# Tuning an antibody Fv against a DUF3426 protein

The target was a DUF3426 domain-containing protein from Streptomyces shenzhenensis.

Target sequence: MGSAVIAALLLNGCADGRAPRPVDSAAATPVEVSGYGTERREGRLVFSAEYTIRNTTRAPVAYKIAFAFLDGDGLASDLKWVSRTVLAGHVDDGTVWIPWEGRQGTGGVAVTEVHQTPL

Starting heavy (HC) and light (LC) chains, each numbered sequentially: VH: QVQLVQSGAEVKKPGASVKVSCKASGYTFTDFSIHWVRQAPGQGLEWMGRIVTKVPFTKYAPRLQDRVTMTRDTSTSTVYMELSSLRSEDTAVYYCARDDNENGDYWGQGTTVTVSS VL: DVVMTQSPLSLPVTLGQPASISCKSSQSLVDDEGNLQLNWFQQRPGQSPRRLIYWGSFRDSGVPDRFSGSGSGTDFTLKISRVEAEDVGVYYCMQDKQDPDTFGQGTRLEIK

In silico complex, binder last:
């Protein structure tokens, strides 16, 4: 499947005062983006982001999450939605991706909405 | 306590524009998108679009895309909906709304816009 | 656009009796995770709408358990097990699987 994603994760490059957009990860507490970059999936070049969902509650939770892949101007052309159910007290990892068109993702990946449904 | 408070009623002539505000309070403004929904007199609900508050992103109903613009001001926790080239069929109550599966939805009180010659 | 069709459009009900409202979508509302992207709203006279049901069958906080939603794919039902006077209003189904979000035409519930 994807290989060398670790090298692309270093392109998250906005480690310190170089964050090009205020992507406020504090607002998406149960969901965090751990890295992003280009990779190849099924012969297609994509821009992917890895994320972690932490369910700190005592119930299974169904999450519906929106990701924005930002260009260098901080704009996204669409949102990418993901749904995942995470057991009580568990951490779940996943990957979300878009076709690579040269721009989207280079400004970072934001979690724009997190909807939670306790089950 | 979550509240969405909208600007007051407007009376407009055909061809004009209207800009309705929706001020949010009681939650972290950038955590949730705001939707706009309108309701013509005696009619059902029509989704107009949504605006993401964390980053610049909007999605509009295709029927309205050429005439609607939504903006947000994170410093005042306020979203705006502007509808241009008004017609009589734009006479409606305009609502802003925020939803959350965990805690339910919240709606503004509605803003009546009347378009008449 | 996904077309949402409600029936009946007018629903007179005797107080204390059950009520049932049907909604049909022109496309499946099941997402990739198997969740139904179907909501039910209530609008009491003179008020803003209020969501009652999300994901086809989950009640929002504070919604009485006499309200229940069910359905699959393209056919959905809102039931009220015993209608009370406060239930008078218009009920809308709405899909949010595919942009644009679309509502049914509404069902007006009245006490006869």
């Amino acid at each position: 499947m994807g290989s060398a994603v670790i090298a692309a994760l270093l392109l998250n490059g906005c480690a310190d005062g170089r964050a090009p957009r205020p992507v406020d990860s504090a607002a998406a507490t149960p969901v965090e983006v751990s890295g992003y970059g280009t990779e190849r999936r099924e012969g297609r070049l994509v821009f992917s982001a890895e994320y972690t969902i932490r369910n700190t509650t005592r119930a299974p939770v169904a999450y519906k999450i929106a990701f924005a892949f930002l260009d260098g101007d901080g704009l996204a052309s669409d949102l990418k939605w993901v749904s995942r159910t995470v057991l009580a007290g568990h951490v779940d990892d996943g990957t979300v991706w878009i076709p690579w068109e040269g721009r989207q993702g280079t400004g970072g990946v934001a979690v724009t909405e997190v909807h939670q449904t306790p089950l | 306590q979550v509240q969405l408070v909208q600007s007051g009623a407007e009376v407009k002539k055909p061809g004009a524009s209207v800009k309705v505000s929706c001020k949010a309070s009681g939650y972290t403004f950038t955590d949730f998108s705001i939707h706009w929904v309108r309701q013509a007199p005696g009619q059902g609900l029509e989704w107009m679009g949504r605006i993401v508050t964390k980053v610049p992103f909007t999605k509009y109903a295709p029927r309205l895309q050429d005439r609607v613009t939504m903006t947000r001001d994170t410093s005042t926790s306020t979203v705006y909906m502007e509808l241009s080239s008004l017609r009589s069929e734009d006479t409606a109550v305009y609502y802003c709304a925020r939803d959350d599966n965990e805690n339910g939805d919240y709606w503004g009180q509605g803003t009546t816009v009347t378009v008449s010659s | 656009d996904v077309v949402m069709t409600q029936s009946p459009l007018s629903l007179p009900v005797t107080l204390g009796q059950p009520a049932s409202i049907s909604c049909k979508s022109s496309q499946s509302l099941v997402d990739d995770e198997g969740n139904l992207q179907l909501n039910w709203f209530q609008q009491r006279p003179g008020q803003s709408p209020r969501r009652l049901i999300y994901w086809g069958s989950f009640r929002d906080s504070g919604v009485p358990d006499r309200f229940s939603g069910s359905g699959s794919g393209t056919d959905f039902t809102l039931k009220i097990s015993r209608v009370e006077a406060e239930d008078v209003g218009v009920y809308y189904c709405m899909q949010d699987k595919q942009d644009p979000d679309t509502f049914g035409q509404g069902t007006r519930l009245e006490i006869k």

All structures and binding effects described here were inferred by computation, not observed in experiments.

## 1. LC Q37L

LC Gln37, in CDR-L1, hydrogen-bonded to target Lys64. Q37L was predicted to be a strongly affinity-reducing change, so the starting design remained the parent sequence. The mutant could not be placed confidently on the target. Leucine cannot accept a hydrogen bond through its side chain and may have made a poor neighbor for a charged lysine.

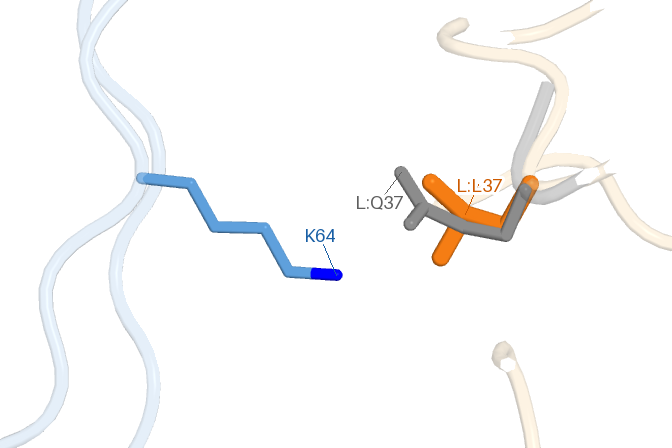
LC Q37L overlaid on the parent's pose near target Lys64, with the old side chain gray, the new one orange and the target blue. Throughout, dashed lines are the polar contacts of just the one model drawn; some don't hold up in repeat predictions, and the text doesn't count them.

## 2. HC K54F and LC N35D

HC Lys54, in CDR-H2, hydrogen-bonded to the backbone of target Val111, while LC Asn35, in CDR-L1, grazed target Ser83. With K54F and N35D, predicted binding weakened sharply, and both were dropped. No reliable binding mode emerged. A phenyl ring cannot replace lysine as a hydrogen-bond donor, though the new LC charge could also have been responsible.

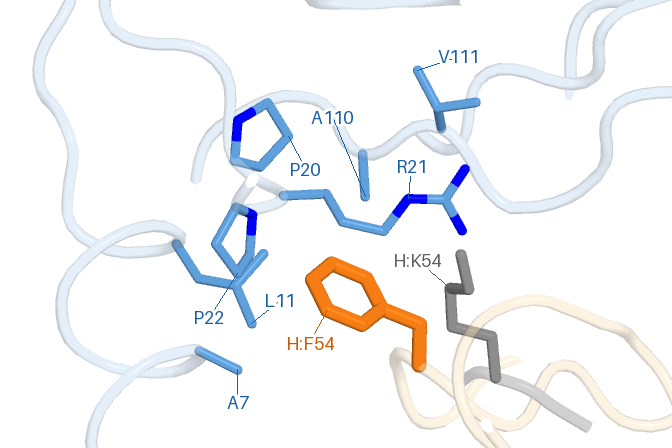
HC K54F, with target residues including Ala110 and Val111.

## 3. HC F57R

HC Phe57, in CDR-H2, lay against the target loop from Ala76 to Leu79. The computed effect of F57R was highly unfavorable for binding, and Phe57 stayed. The mutant's position on the target was uncertain. Although target Asp78 offered an opposite charge, the loop probably suited a flat ring better than a flexible arginine.

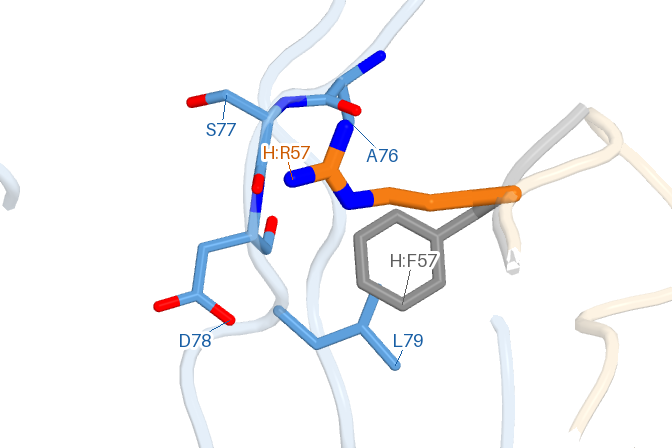
HC F57R overlaid on the parent's pose, beside target Ala76 to Leu79.

## 4. HC T30Y and HC E102D

HC Thr30, in CDR-H1, brushed target Thr112. HC Glu102, in CDR-H3, rested against target Gln116, and their backbones shared a hydrogen bond. In the modelled complex, T30Y with E102D reduced affinity, so neither was kept.

HC Tyr30 still only brushed target Thr112. HC Asp102 preserved the backbone bond but leaned on target Pro118 instead of Gln116. The shorter acid may have fitted less well, but it was not tested alone.

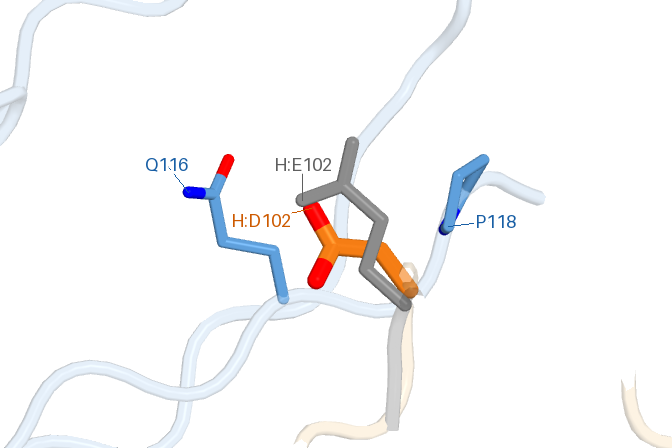
HC E102D with target Gln116 and Pro118.

## 5. HC E102I and LC F58Y

This mutant replaced HC Glu102, the partner of target Gln116, and LC Phe58, a CDR-L2 residue touching target Thr117 and Leu119. With E102I and F58Y, predicted binding weakened, and the parent sequence stood. The complex was too uncertain to reveal new contacts. Either a branched hydrophobe beside the glutamine or an extra hydroxyl beside the leucine could have been costly.

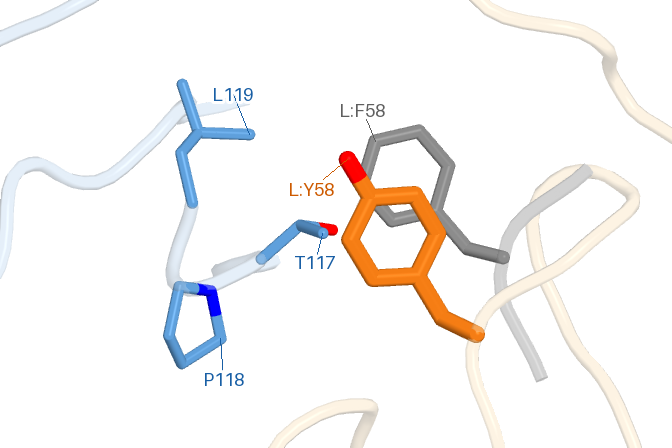
LC F58Y with target Thr117, Pro118 and Leu119.

## 6. LC E33H

LC Glu33, in CDR-L1, sat against target Ser83. The predicted effect of E33H was very unfavorable for binding, and it was discarded. Without a trustworthy pose, contacts could not explain the loss. Histidine's rigid ring may have been awkward beside this target strand.

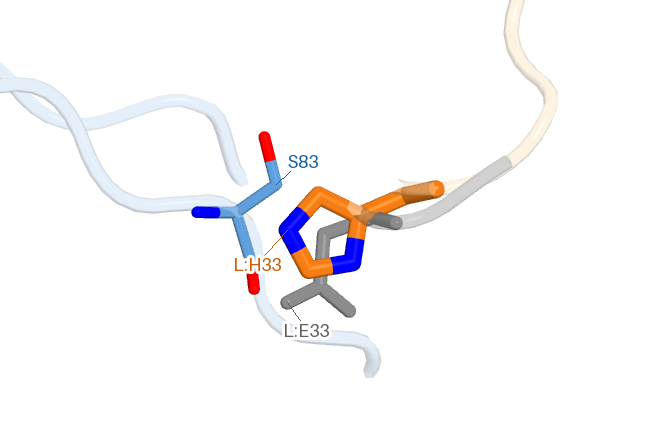
LC E33H with target Ser83.

## 7. HC F57V and LC F58E

HC Phe57 covered target Ala76 to Leu79, and LC Phe58 met target Thr117 and Leu119. Together, F57V and F58E were computed to reduce affinity greatly, so both rings stayed. The mutant found no convincing placement. Valine offers less surface and glutamate is a poor partner for leucine, so packing may have suffered at either site.

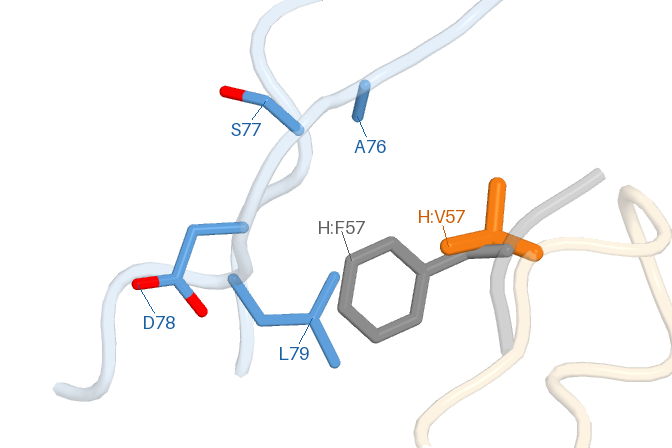
HC F57V overlaid on the parent's pose, beside target Ala76 to Leu79.

## 8. HC N101H

HC Asn101, in CDR-H3, hydrogen-bonded to target Thr117. With N101H, predicted binding improved, and this mutant became the parent sequence.

Histidine kept the bond and also packed against the threonine, a double role that probably helped. Elsewhere, HC Lys54 and Val55 settled against target Thr112. Two hydrogen bonds disappeared: the backbone link from HC Glu102 to target Gln116, and the one from LC Gln37 to target Lys64.

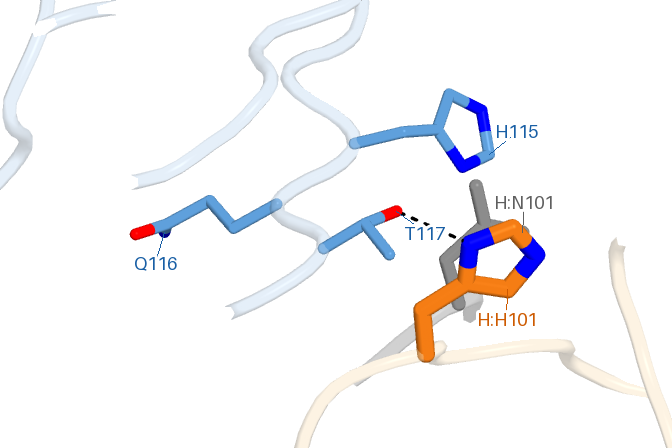
HC N101H with target His115, Gln116 and Thr117.

## 9. HC V55N

HC Val55, in CDR-H2, nestled against target Leu70 and Thr112. The modelled effect of V55N was strongly unfavorable for binding, and valine was retained. No dependable structure of the complex resulted. Asparagine is similar in size, so the likely problem was burying a polar amide against a largely nonpolar patch.

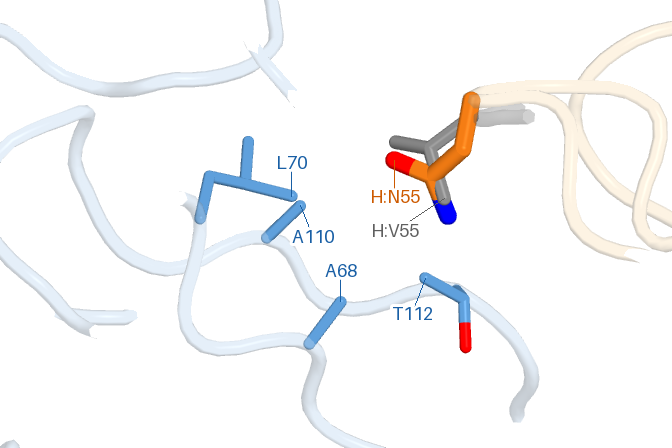
HC V55N overlaid on the parent's pose, near target Ala68, Leu70, Ala110 and Thr112.

## 10. HC F32L and LC V30A

HC Phe32, in CDR-H1, only skimmed target Glu113, and LC Val30, in CDR-L1, had no consistent target contact. The pairing of F32L and V30A was predicted to enhance affinity, and both entered the parent sequence.

HC Leu32 lightly touched target Glu113 to His115, while LC Ala30 still made no lasting contact. LC Glu33 gained a hydrogen bond to target Thr85, and LC Gln37 regained its bond to target Lys64. HC His101 and Glu102 lost their packing against target Thr117 and Pro118, respectively. The smaller side chains may have let the loops resettle, but neither change could be credited alone.

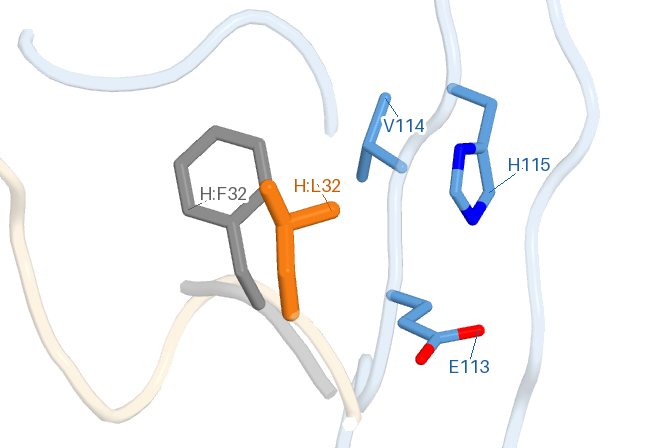
HC F32L with target Glu113, Val114 and His115.

## 11. HC N103K

HC Asn103, in CDR-H3, made no persistent contact with the target. With N103K, computed binding improved, and the change was carried forward.

Lysine made none either, so its effect was probably indirect, perhaps through the shape or charge balance of this acidic loop. HC Asp100 now hydrogen-bonded to and packed against target His115, and HC His101 again pressed on target Thr117. Meanwhile, LC Gln37 lost its bond to target Lys64, and LC Phe58 its packing against target Thr117.

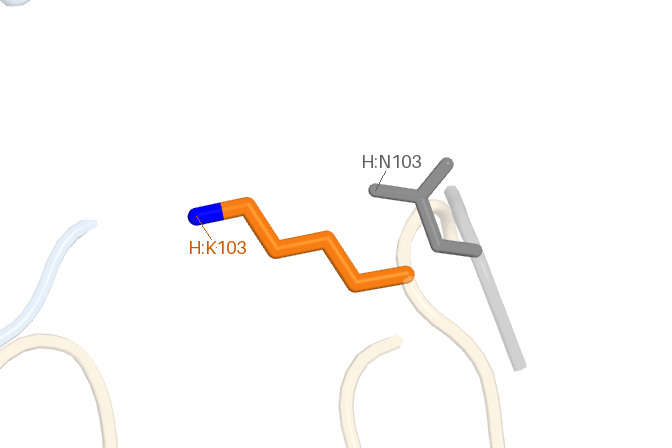
HC N103K, with no target residue near enough to draw.

## 12. HC H101S

HC His101 both hydrogen-bonded to and rested on target Thr117. H101S was predicted to be highly unfavorable for binding and was not adopted.

Serine still bonded to target Thr117 and added a bond to the Gln116 backbone. LC Asp31 and Gln37 also gained bonds, to target Ser83 and Lys64. However, the ring's packing was gone, as were HC Lys54's contact with target Thr112 and HC Glu102's backbone bond to target Gln116, which the parent sequence had recovered. The extra hydrogen bonds apparently could not compensate.

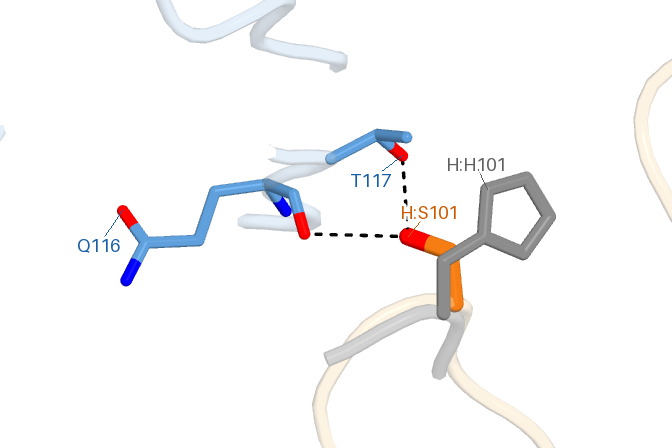
HC H101S with target Gln116 and Thr117.

## 13. LC E33N

By now, LC Glu33 touched target Ser83 and hydrogen-bonded to both the backbone and side chain of target Thr85. In the modelled complex, E33N was a roughly affinity-neutral change, and the parent sequence kept glutamate.

Asparagine merely grazed target Ser83, suggesting that neither the Thr85 bonds nor the negative charge was essential. Histidine's earlier penalty may therefore have come from its shape, although it was tested in a different parent sequence.

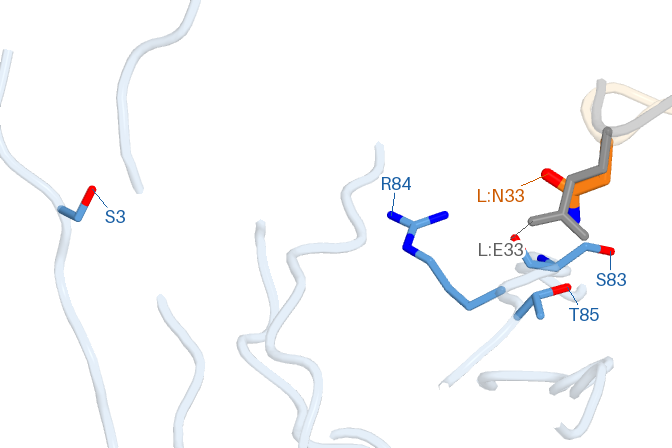
LC E33N with target residues including Ser83, Arg84 and Thr85.

## 14. HC S33D and HC V55I

HC Ser33, in CDR-H1, hydrogen-bonded to target Glu113, and HC Val55 leaned on target Thr112. With S33D and V55I, predicted binding weakened greatly, and both were set aside.

HC Asp33 lost the bond and pressed a negative charge against target Glu113. HC Ile55 reached target Leu70 as well as Thr112, while HC Asp100 lost its packing against target His115. Repulsion between the acids was the likelier cause, though isoleucine's extra bulk could not be excluded.

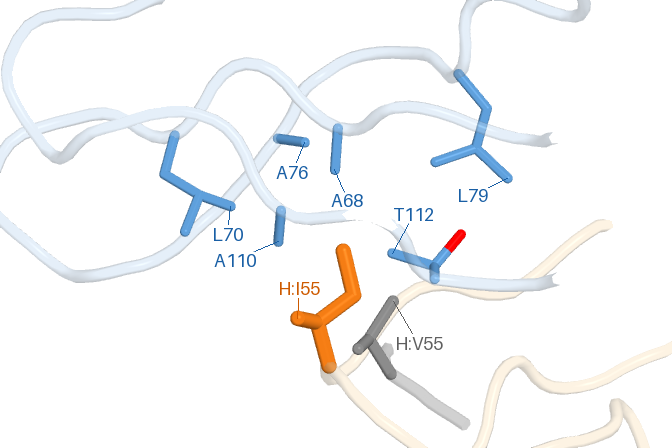
HC V55I with target residues including Leu70 and Thr112.

## 15. HC H101Q and LC A30V

H101Q replaced the HC histidine on target Thr117, while A30V restored the original valine at an LC position without regular target contact. The computed effect was unfavorable for binding, and neither change was kept.

HC Gln101 held the bond to target Thr117 and engaged target His115 through packing and a bond from its own backbone. However, HC Asp100 lost its hold on that histidine, HC Glu102 stopped packing against target Gln116, and HC Asp99 came close to the like-charged target Glu113. Glutamine may have unsettled its CDR-H3 neighbors, but the LC reversal could also have contributed.

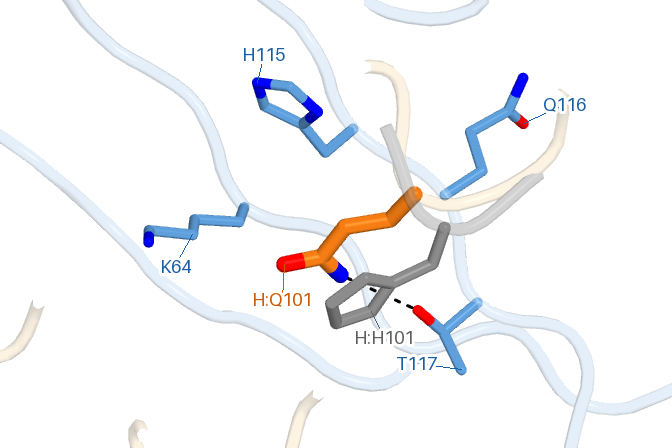
HC H101Q with target Lys64, His115, Gln116 and Thr117.

## What the predictions favored

The best design was mutant 11, carrying HC F32L, N101H and N103K with LC V30A. It was predicted to bind far better than the starting design, with a confidently modelled interface.

Final sequence: VH: QVQLVQSGAEVKKPGASVKVSCKASGYTFTDLSIHWVRQAPGQGLEWMGRIVTKVPFTKYAPRLQDRVTMTRDTSTSTVYMELSSLRSEDTAVYYCARDDHEKGDYWGQGTTVTVSS VL: DVVMTQSPLSLPVTLGQPASISCKSSQSLADDEGNLQLNWFQQRPGQSPRRLIYWGSFRDSGVPDRFSGSGSGTDFTLKISRVEAEDVGVYYCMQDKQDPDTFGQGTRLEIK

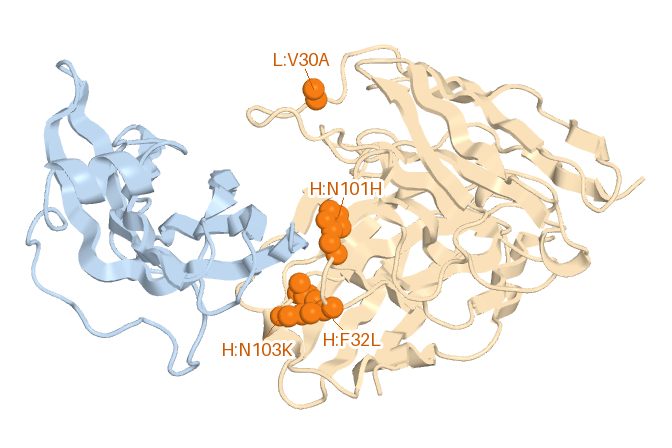
The final complex, with the target pale blue, the binder pale orange and the changed side chains as orange spheres.

The predictions favored a binder that followed the target strand from Val111 to Pro118 with well-matched polar groups. HC Lys54 bonded to the backbone of target Val111, HC Ser33 to target Glu113, HC Asp100 to target His115, and HC Glu102 to target Gln116. At HC position 101, histidine fared best, probably because it could both bond to and pack against target Thr117.

Around that strand, the models preferred nonpolar and aromatic surfaces: HC Val55 on target Thr112, HC Phe57 on target Asp78 and Leu79, and LC Phe58 on target Leu119. HC Val52 and Pro56 and LC Tyr54 and Trp55 added packing but were never varied. Positions with little direct contact mattered too, with lysine favored at HC 103 and the smaller HC Leu32 and LC Ala30 favored as a pair. LC position 33 accepted glutamate or asparagine.

The predictions argued against asparagine at HC 55, arginine at HC 57, serine at HC 101 and histidine at LC 33. They also disfavored leucine at LC 37, even though glutamine's bond to target Lys64 came and went. Less certainly, because the evidence came from paired changes, they favored keeping HC Lys54, HC Glu102 and LC Phe58, and avoiding a new acid beside target Glu113.